# Mutations at a nanobody interface with the E. coli effector NleG

## The site and the starting binder

NleG is an effector protein that pathogenic Escherichia coli injects into host cells. The site studied here poses a mixed chemical problem. Much of it is nonpolar, with the target's P38, I39, L41, L70, L75, P76, P78 and L79 offering greasy surface. Set among these are charged and polar groups, notably R69, E73, R81, Q36 and N103, as well as stretches of exposed backbone that can hydrogen-bond. A binder has to cover the first kind of surface without neglecting the second.

The binder was a nanobody, a single antibody domain that makes contact mainly through three loops, CDR1, CDR2 and CDR3. Residues in both chains are numbered sequentially along the sequences shown.

Target sequence (NleG, possibly one domain of it): MLRNRILSALPGMGGRNSLQEKISECAFTVDIEKLQCPITLEQPEKGIFVKNSDGSDVCTLFDAAAFSRLTGEDLPHPLTREPITSSMIVSQEQCIYDQAKGNFVIK

Starting nanobody sequence: QVQLQESGGGLVEAGGSLRLSCLGSGLLESFPTMGWFRQAPGKEREFVASIIIPGSFTNYADSVKGRFTISRDNAKNTVYLQMSSLKPEDTAVYYCAGVDSTRNKVWGQGTQVTVSS

Modelled complex:
Amino acid sequence: MLRNRILSALPGMGGRNSLQEKISECAFTVDIEKLQCPITLEQPEKGIFVKNSDGSDVCTLFDAAAFSRLTGEDLPHPLTREPITSSMIVSQEQCIYDQAKGNFVIK
Amino acid sequence: QVQLQESGGGLVEAGGSLRLSCLGSGLLESFPTMGWFRQAPGKEREFVASIIIPGSFTNYADSVKGRFTISRDNAKNTVYLQMSSLKPEDTAVYYCAGVDSTRNKVWGQGTQVTVSS
């Protein structure tokens, strides 16, 4: 109870703990072949969708473990160089593949 | 269009060391991720190592962890793969790769590494 209220008082650039919790909530087993993580350059077994920026509808698939390490080192989004916020991390159900864009997008 | 050119391959004894270089015709900073892959005869190309351009964030295949190090020198526009404790199973053509912001891969021509037992 109290721990959650303390965390909610921190700015939106909250510490690695808030991002790690969101990563754990949103990670999923990847079953789509030939989608590669921009960090590992391989198809992840366990993936996570991350918006390219806070205001973007375009999502990128990352390997969940590699992305967790990236955020733990406080590094920016690899493709856009923007700060990573917990609102950029989305659930699998929020994304749909858009063939015209060749990317996943928010519904 | 940035072109990638590998160098530093050759014949080396097991247990030895070798340093591969990947030079770009344009700024490698335009790639969010650079990496090394390898392909042994009759096998699929497999991931070896990657490095994220802003900083030194690296990833390695399990088979090379602790033996290979990927690094980058922005001033020389070069990505390196330092290989040590080489084994015959490391014998392959090694390819440098860059991934642009639209996730398109750019490949080098490859450099042969042969590790004799």
């Amino acid at each position: 109870m109290l721990r959650n209220r303390i965390l909610s008082a921190l700015p939106g650039m909250g510490g690695r703990n808030s991002l790690q919790e969101k990563i754990s909530e949103c990670a999923f087993t990847v079953d789509i072949e030939k989608l590669q993580c921009p960090i590992t350059l391989e198809q992840p077994e366990k993936g996570i969708f991350v918006k390219n920026s806070d205001g973007s509808d375009v999502c990128t698939l990352f390997d969940a473990a590699a992305f967790s390490r990236l955020t733990g080192e406080d590094l920016p989004h690899p493709l856009t160089r923007e700060p990573i916020t917990s609102s950029m991390i989305v659930s699998q159900e929020q994304c749909i593949y858009d063939q015209a864009k060749g990317n996943f997008v928010i519904k | 269009q940035v072109q990638l050119q590998e160098s530093g391959g050759g014949l080396v004894e097991a247990g030895g060391s070798l340093r591969l270089s990947c030079l770009g015709s344009g700024l490698l900073e335009s790639f969010p991720t650079m990496g090394w892959f390898r392909q042994a005869p009759g096998k699929e190309r497999e991931f070896v190592a990657s490095i994220i351009i802003p900083g030194s964030f690296t990833n390695y295949a399990d088979s090379v962890k602790g033996r290979f190090t990927i690094s980058r020198d922005n001033a020389k526009n070069t990505v390196y793969l330092q290989m040590s404790s080489l084994k015959p199973e490391d014998t392959a053509v090694y390819y440098c790769a860059g991934v642009d912001s639209t996730r398109n891969k750019v490949w080098g021509q490859g450099t042969q590494v042969t590790v004799s037992s």

In the starting model, the binder's F57 in CDR2 lay among the target's I39, R69, L70, E73 and L75. From CDR1, T33 hydrogen-bonded to the backbone of the target's P38, and S50 in CDR2 did the same at I39. The framework residues F37 and F47 covered L41 and the T40/E42 stretch of the target.

Each design altered the incumbent, meaning the best design so far, and replaced it only if predicted to be better. All structures and effects described here were computed by a structure prediction model that scores the interface; none has been tested by experiment.

## CDR2 against the target's helix

The first design combined two CDR2 mutations, F57Y and N59S. F57 sat in the mostly nonpolar patch described above, and N59 hydrogen-bonded to the target's R69. What the pair did, basically, was reduce predicted binding, and the incumbent stayed. The new side chains were not placed reliably enough for their contacts to be read. Serine is shorter than asparagine and may have fallen short of R69, but the two mutations were made together and their effects cannot be separated.

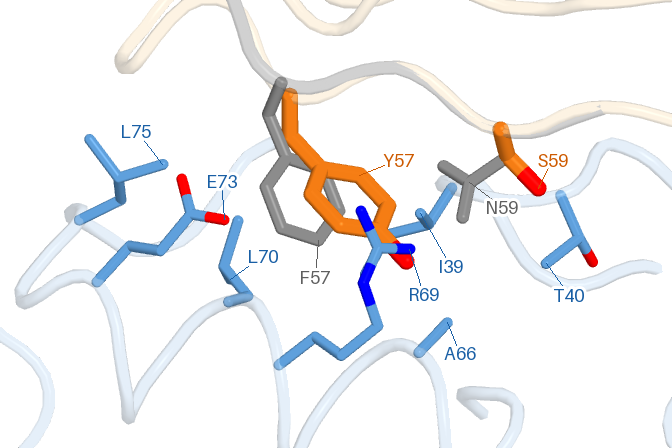
Close-up of F57Y and N59S laid onto the earlier design's pose, with the old side chains in gray, the new ones in orange and the target's I39, T40, A66, R69, L70, E73 and L75 in blue. Here and below, any dashes link polar atoms that lie close in one sampled model; some don't hold up in repeat predictions, and the text doesn't count them.

The next design changed F57 alone, as F57→W, exchanging one aromatic ring for a larger one against the same five target residues. The F57W variant was predicted to bind the target worse, so it was not carried forward. Again the model gave no dependable position for the new side chain. Tryptophan's extra bulk may have been more than this patch could accommodate, though no contacts were available to show it.

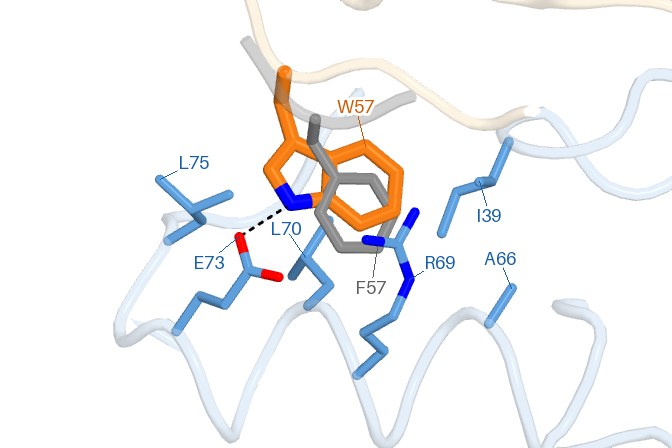
Close-up of F57W, with the target's I39, A66, R69, L70, E73 and L75.

## CDR3 at P38, and CDR2 beside R69

Attention moved to CDR3 with R103→L. In the incumbent, R103 lay against the target's P38 and hydrogen-bonded to its N103. The binder was altered by R103L, and its predicted grip on the target was thereby tightened; this design became the incumbent. L103 kept the contact with P38 and added one with the target's L79, while the binder's K105 gained a hydrogen bond to the backbone of L41. The likely reason is that a nonpolar side chain suits the P38/L79 surface better than a charged one, even at the cost of the bond to N103.

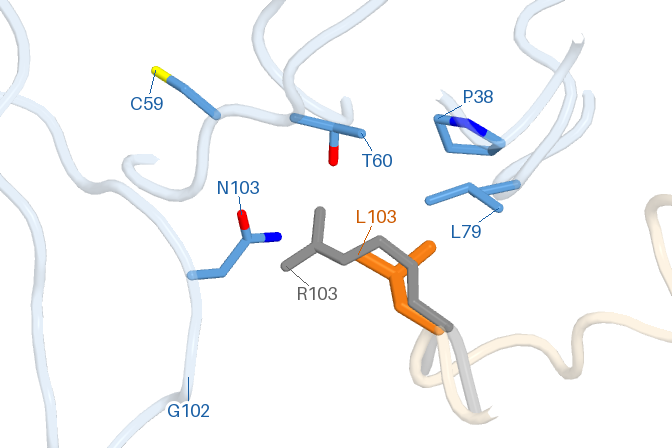
Close-up of R103L, with the target's P38, C59, T60, L79, G102 and N103.

On this new background, F57→W was paired with T58→D. F57 still filled its patch beside the helix, and T58 made a hydrogen bond to the target's R69 through its backbone. Flag on F57W with T58D: possible large affinity loss, by prediction. The incumbent stayed. Neither new residue could be placed with confidence, so the contacts do not explain the size of the drop. F57W alone had been predicted to be harmful on the earlier background, which leaves the share due to T58D uncertain.

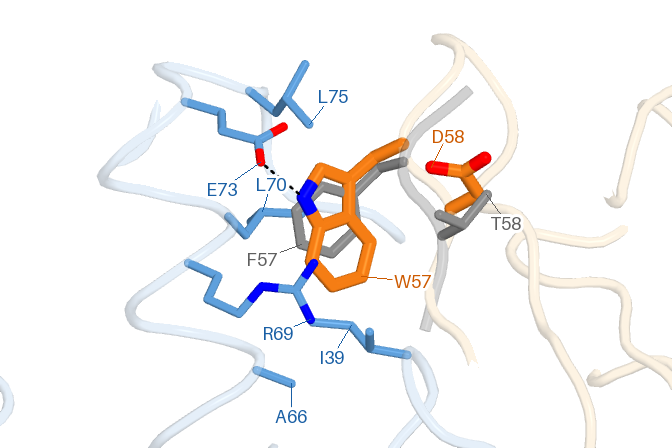
Close-up of F57W and T58D, with the target's I39, A66, R69, L70, E73 and L75.

## The P38 backbone and the R81 edge

The following design joined T33→S in CDR1 to P54→E in CDR2. T33 hydrogen-bonded to the backbone of the target's P38 and rested against P38 and L41, while P54 covered the target's R81. After T33S and P54E, the binder was expected to hold on to the target about as tightly as the incumbent did, and the incumbent was kept. S33 preserved the hydrogen bond but lost the nonpolar contacts. E54 formed a salt bridge with R81, while a backbone hydrogen bond from the binder's I53 to R81 disappeared. These gains and losses may simply have offset one another.

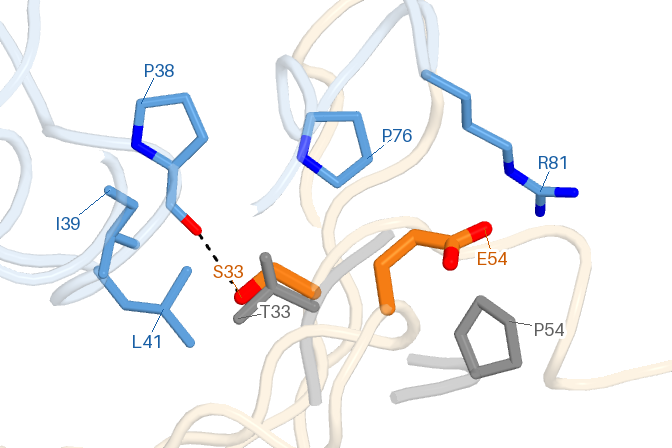
Close-up of T33S and P54E, with the target's P38, I39, L41, P76 and R81.

P54→E was then made together with I52→V, another CDR2 mutation. I52 sat against the target's I39, and P54 was again the residue over R81. What this pair did, basically, was boost predicted binding, and it was carried forward. V52 touched P78 as well as I39. E54 reached P76 and formed a salt bridge with R81, although the backbone bond from I53 was lost once more. Opposite charges at E54 and R81 plausibly helped, but neither mutation was tested alone, so the gain belongs to the pair.

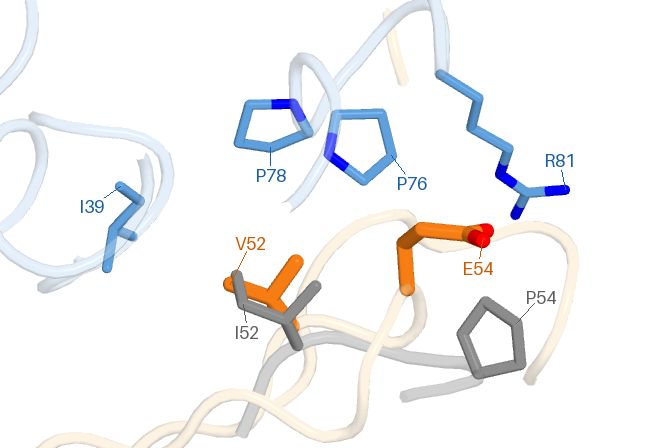
Close-up of I52V and P54E, with the target's I39, P76, P78 and R81.

## The L79 surface and the loop edges

S101→A tested a CDR3 residue that had only marginal contact with the target's L79. The S101A variant was predicted to bind the target about as well, and the incumbent was retained. A101 sat in the same marginal position. With so little contact at stake, losing the hydroxyl group probably cost nothing.

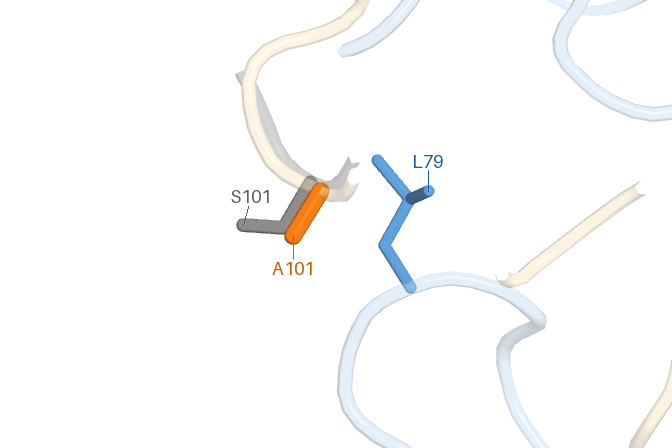
Close-up of S101A, with the target's L79.

Two tyrosines came next, P32→Y in CDR1 and I53→Y in CDR2. P32 lay against the target's L79, and I53 had slight contact with R81. The binder was altered by P32Y and I53Y, and its predicted grip on the target was thereby greatly loosened; neither was kept. Yet Y53 touched the target's L70, L75, P76, P78 and R81 and hydrogen-bonded to the backbone of P76, while Y32 stayed on L79. At the same time V52 lost P78, and E54 lost its contacts with P76 and R81. The bulky new side chains may have displaced their neighbors, but the pair cannot be untangled.

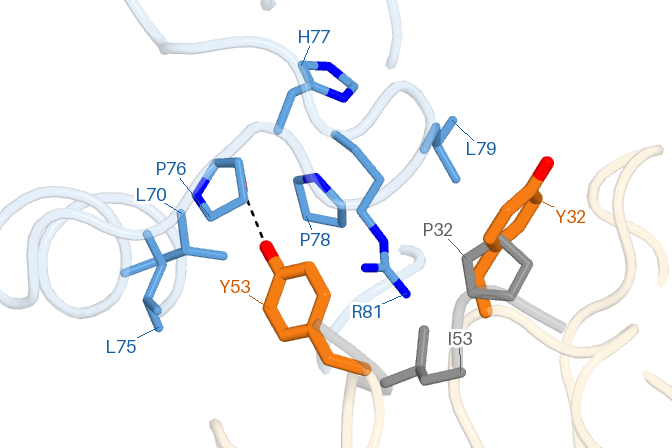
Close-up of P32Y and I53Y, with the target's L70, L75, P76, H77, P78, L79 and R81.

T58→S and L103→A were combined in the next design. T58 held its backbone hydrogen bond to the target's R69, and L103 covered P38 and L79. Flag on T58S with L103A: possible affinity loss, by prediction, so the incumbent stayed. S58 retained the backbone bond, whereas A103 no longer had a stable contact with the target. The smaller alanine probably left the nonpolar surface uncovered, although a contribution from T58S could not be excluded.

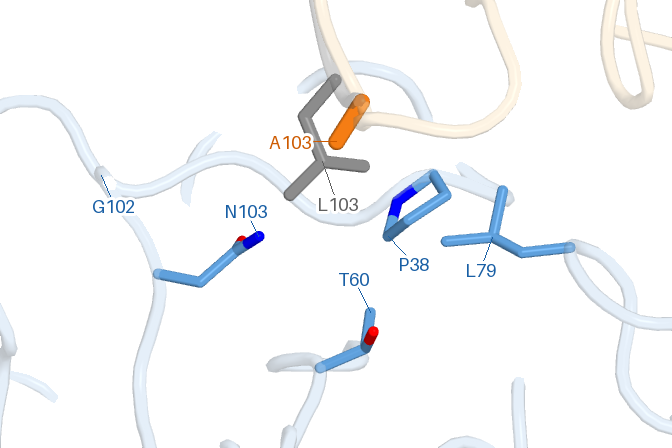
Close-up of L103A, with the target's P38, T60, L79, G102 and N103.

L28→I changed a CDR1 residue that had no lasting contact with the target. After L28I, the binder was predicted to hold on to the target about as tightly as the incumbent did, and the mutation was not adopted. I28 made no lasting contact either. Swapping one nonpolar side chain for another of equal size, away from the interface, gave little reason for a change.

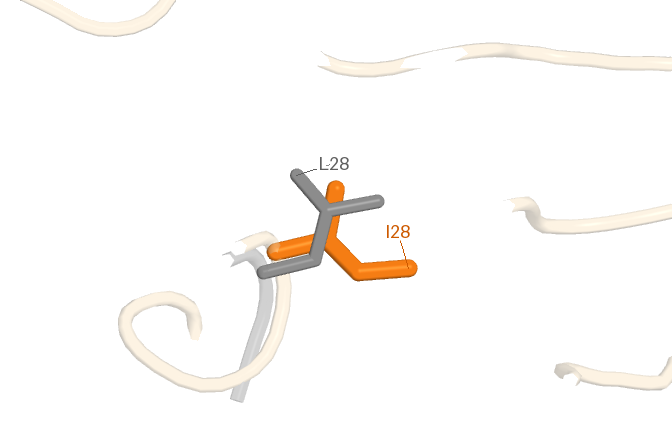
Close-up of L28I, where no target residue is close enough to be drawn.

## CDR2, CDR3 and CDR1 at the nonpolar core

G55→R and F57→Y returned to CDR2. G55 only grazed the target's L75, and F57 occupied its usual patch of I39, R69, L70, E73 and L75. What the two mutations did, basically, was reduce predicted binding, and the incumbent remained. R55 now lay along L75. Y57 kept every contact except E73 and added hydrogen bonds to R69 and to the backbone of A66, but V52 lost P78. The added contacts do not account for the loss, and the two mutations cannot be judged separately.

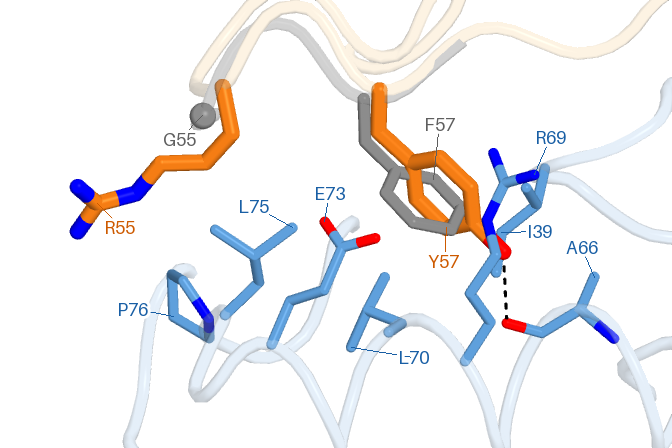
Close-up of G55R and F57Y, with the target's I39, A66, R69, L70, E73, L75 and P76.

L103→S altered the leucine over the target's P38 and L79 with no accompanying mutation. The L103S variant was predicted to bind the target worse, and L103 was kept. S103 was left with only a glancing contact with the target's Q36. A small, polar side chain likely could not replace leucine's nonpolar cover.

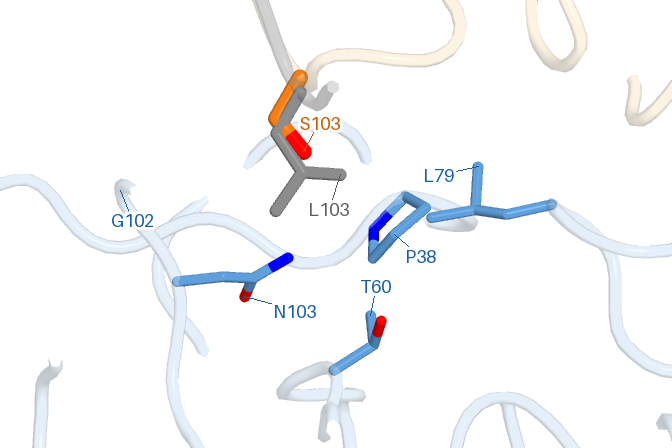
Close-up of L103S, with the target's P38, T60, L79, G102 and N103.

T33→L replaced the CDR1 threonine that hydrogen-bonded to the backbone of the target's P38 and also touched P38 and L41. The binder was altered by T33L, and its predicted grip on the target was thereby greatly loosened, so the incumbent stayed. L33 lay against P38, I39 and L41, a slightly wider nonpolar contact, but the hydrogen bond was gone. Leucine's side chain cannot form one, which probably left a polar part of the target's backbone unsatisfied.

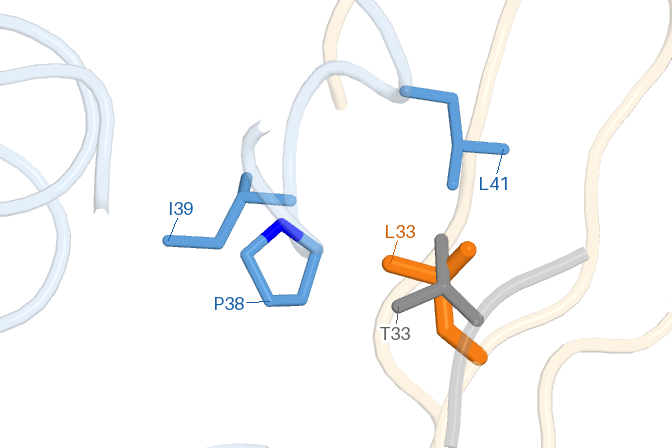
Close-up of T33L, with the target's P38, I39 and L41.

F57→M removed the aromatic ring from the patch formed by the target's I39, R69, L70, E73 and L75. Flag on F57M: possible no-op for affinity, by prediction. F57 therefore stayed in the incumbent. M57 touched the same five residues, which suggests that nonpolar cover of suitable size matters here more than aromaticity.

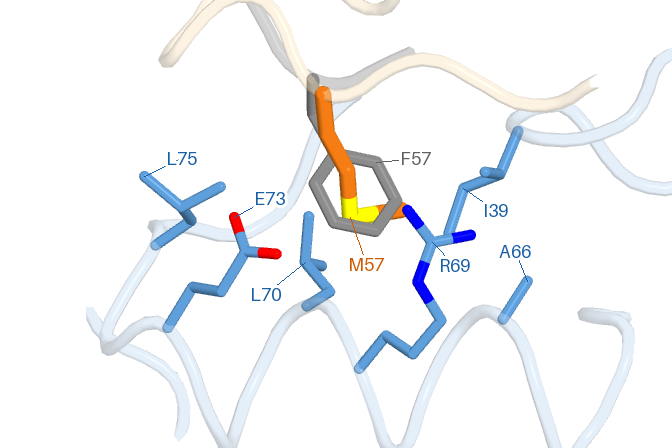
Close-up of F57M, with the target's I39, A66, R69, L70, E73 and L75.

## CDR1 and CDR3 around L79 and R81

P32→A trimmed the CDR1 residue resting on the target's L79. After P32A, the binder was predicted to hold on to the target more tightly than the incumbent did, and this design took its place. A32 still touched L79. Nearby, the binder's F31 gained a backbone hydrogen bond to the target's R81, and S101 settled more firmly against L79. The smaller side chain may have given these neighbors room to approach.

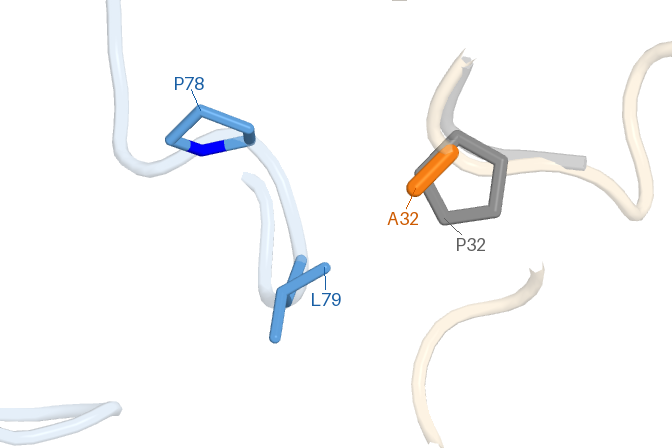
Close-up of P32A, with the target's P78 and L79.

E29→S in CDR1 was paired with S101→A in CDR3. E29 hydrogen-bonded to the target's R81 through its backbone, and S101 now had a full contact with L79. What the pair did, basically, was leave predicted binding as it was, and neither mutation was carried forward. S29 kept the backbone bond and A101 kept L79. A bond made by the backbone need not depend on the side chain, which probably explains the tolerance at position 29.

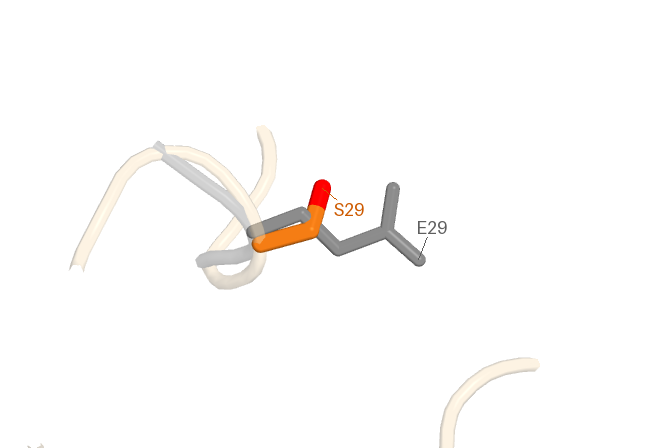
Close-up of E29S, where no target residue is close enough to be drawn.

L103→F placed a larger, aromatic side chain where L103 covered the target's P38 and L79. The L103F variant was predicted to bind the target worse, and leucine was retained. F103 kept both contacts and added T60, but F31 lost its backbone bond to R81 and A32 lost L79. The extra bulk probably disturbed the neighboring CDR1 contacts.

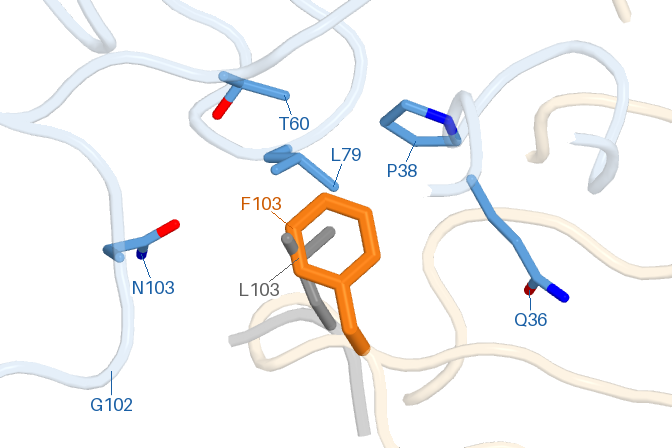
Close-up of L103F, with the target's Q36, P38, T60, L79, G102 and N103.

## The L41 surface

V99→M lengthened a CDR3 side chain that lay against the target's L41. The binder was altered by V99M, and its predicted grip on the target was thereby kept about as it was; the incumbent stayed. M99 reached P38 as well as L41, and K105 gained a hydrogen bond to the backbone of L41. Against that, F31 lost its bond to R81 and S50 lost its contact with L41. The longer nonpolar side chain seems to have traded some contacts for others.

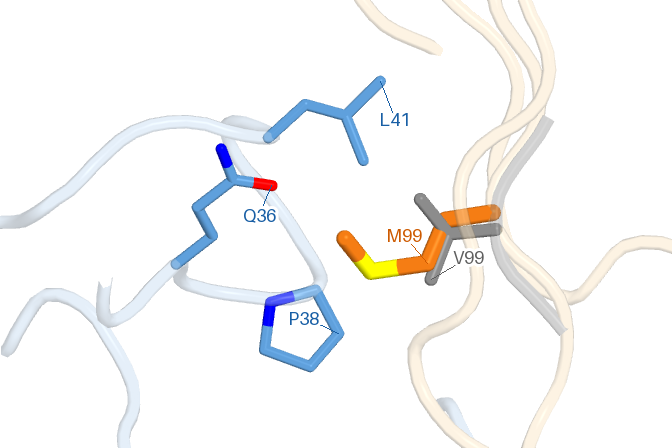
Close-up of V99M, with the target's Q36, P38 and L41.

G35→Y introduced a large aromatic residue in CDR1, where G35 had made only slight contact with the target's L41. Flag on G35Y: possible large affinity loss, by prediction, and glycine was kept. Y35 hydrogen-bonded to the backbone of P38 and touched T40 and L41, while K105 also reached L41. However, T33 and S50 both lost L41, and F31 lost its bond to R81. A side chain this large probably crowded out contacts already in place.

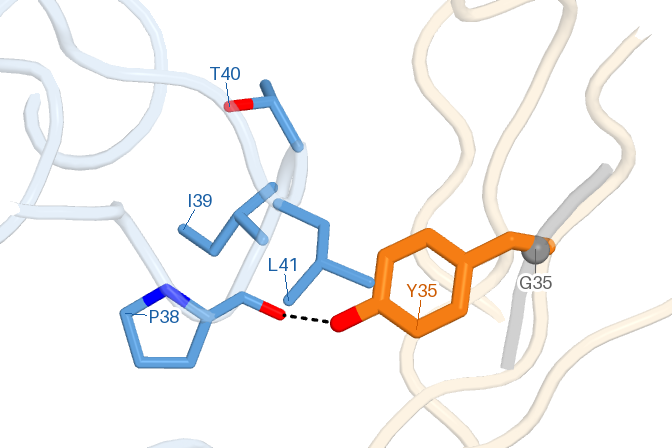
Close-up of G35Y, with the target's P38, I39, T40 and L41.

## The resulting interface

The best design was the one reached with P32A. It differed from the starting nanobody by P32A, I52V, P54E and R103L, and was predicted to bind far better than the start.

Final nanobody sequence: QVQLQESGGGLVEAGGSLRLSCLGSGLLESFATMGWFRQAPGKEREFVASIVIEGSFTNYADSVKGRFTISRDNAKNTVYLQMSSLKPEDTAVYYCAGVDSTLNKVWGQGTQVTVSS

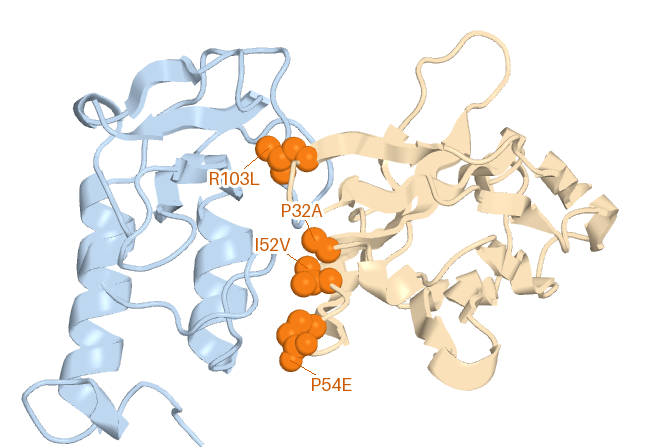
The whole final complex, with the target in pale blue, the binder in pale orange and the side chains that differ from the start shown as orange spheres.

## What this target wants from a binder

The predictions favored a compact nonpolar interface with a few well-placed polar bonds. Position 103 gave the clearest lesson. Leucine, covering the target's P38 and L79, was preferred to arginine, serine and phenylalanine, each compared singly; alanine also fared worse, though alongside T58S. The side chain there should be nonpolar and of middle size.

Position 57 needs nonpolar cover for the target's I39, L70 and L75. Phenylalanine and methionine were predicted to be equivalent, while tryptophan was worse. Tyrosine appeared only in losing pairs, so the case against it is weaker. The neighboring T58 and N59 both bonded to the target's R69, but neither was changed alone.

At position 33, the predictions favored a small side chain able to hydrogen-bond to the backbone of the target's P38. Threonine did this, serine kept the bond in a neutral pair, and leucine lost it at a large predicted cost. Position 32 favored alanine over proline beside L79, and position 35 favored glycine over tyrosine.

Near the target's R81, V52 and E54 improved the prediction together. A negative charge there is chemically sensible, but P54E was neutral when paired with T33S, and in the final model E54 touched P76 and R81 without a distinct salt bridge. Its separate value remains open.

Positions 28, 29, 99 and 101 tolerated the modest changes tried, with 29 tested only alongside 101. What the predictions advise against is bulk that displaces neighboring contacts, and nonpolar cover gained by giving up the bond to P38's backbone. Extra contacts alone were a poor guide, since several designs gained them and were still predicted to bind worse.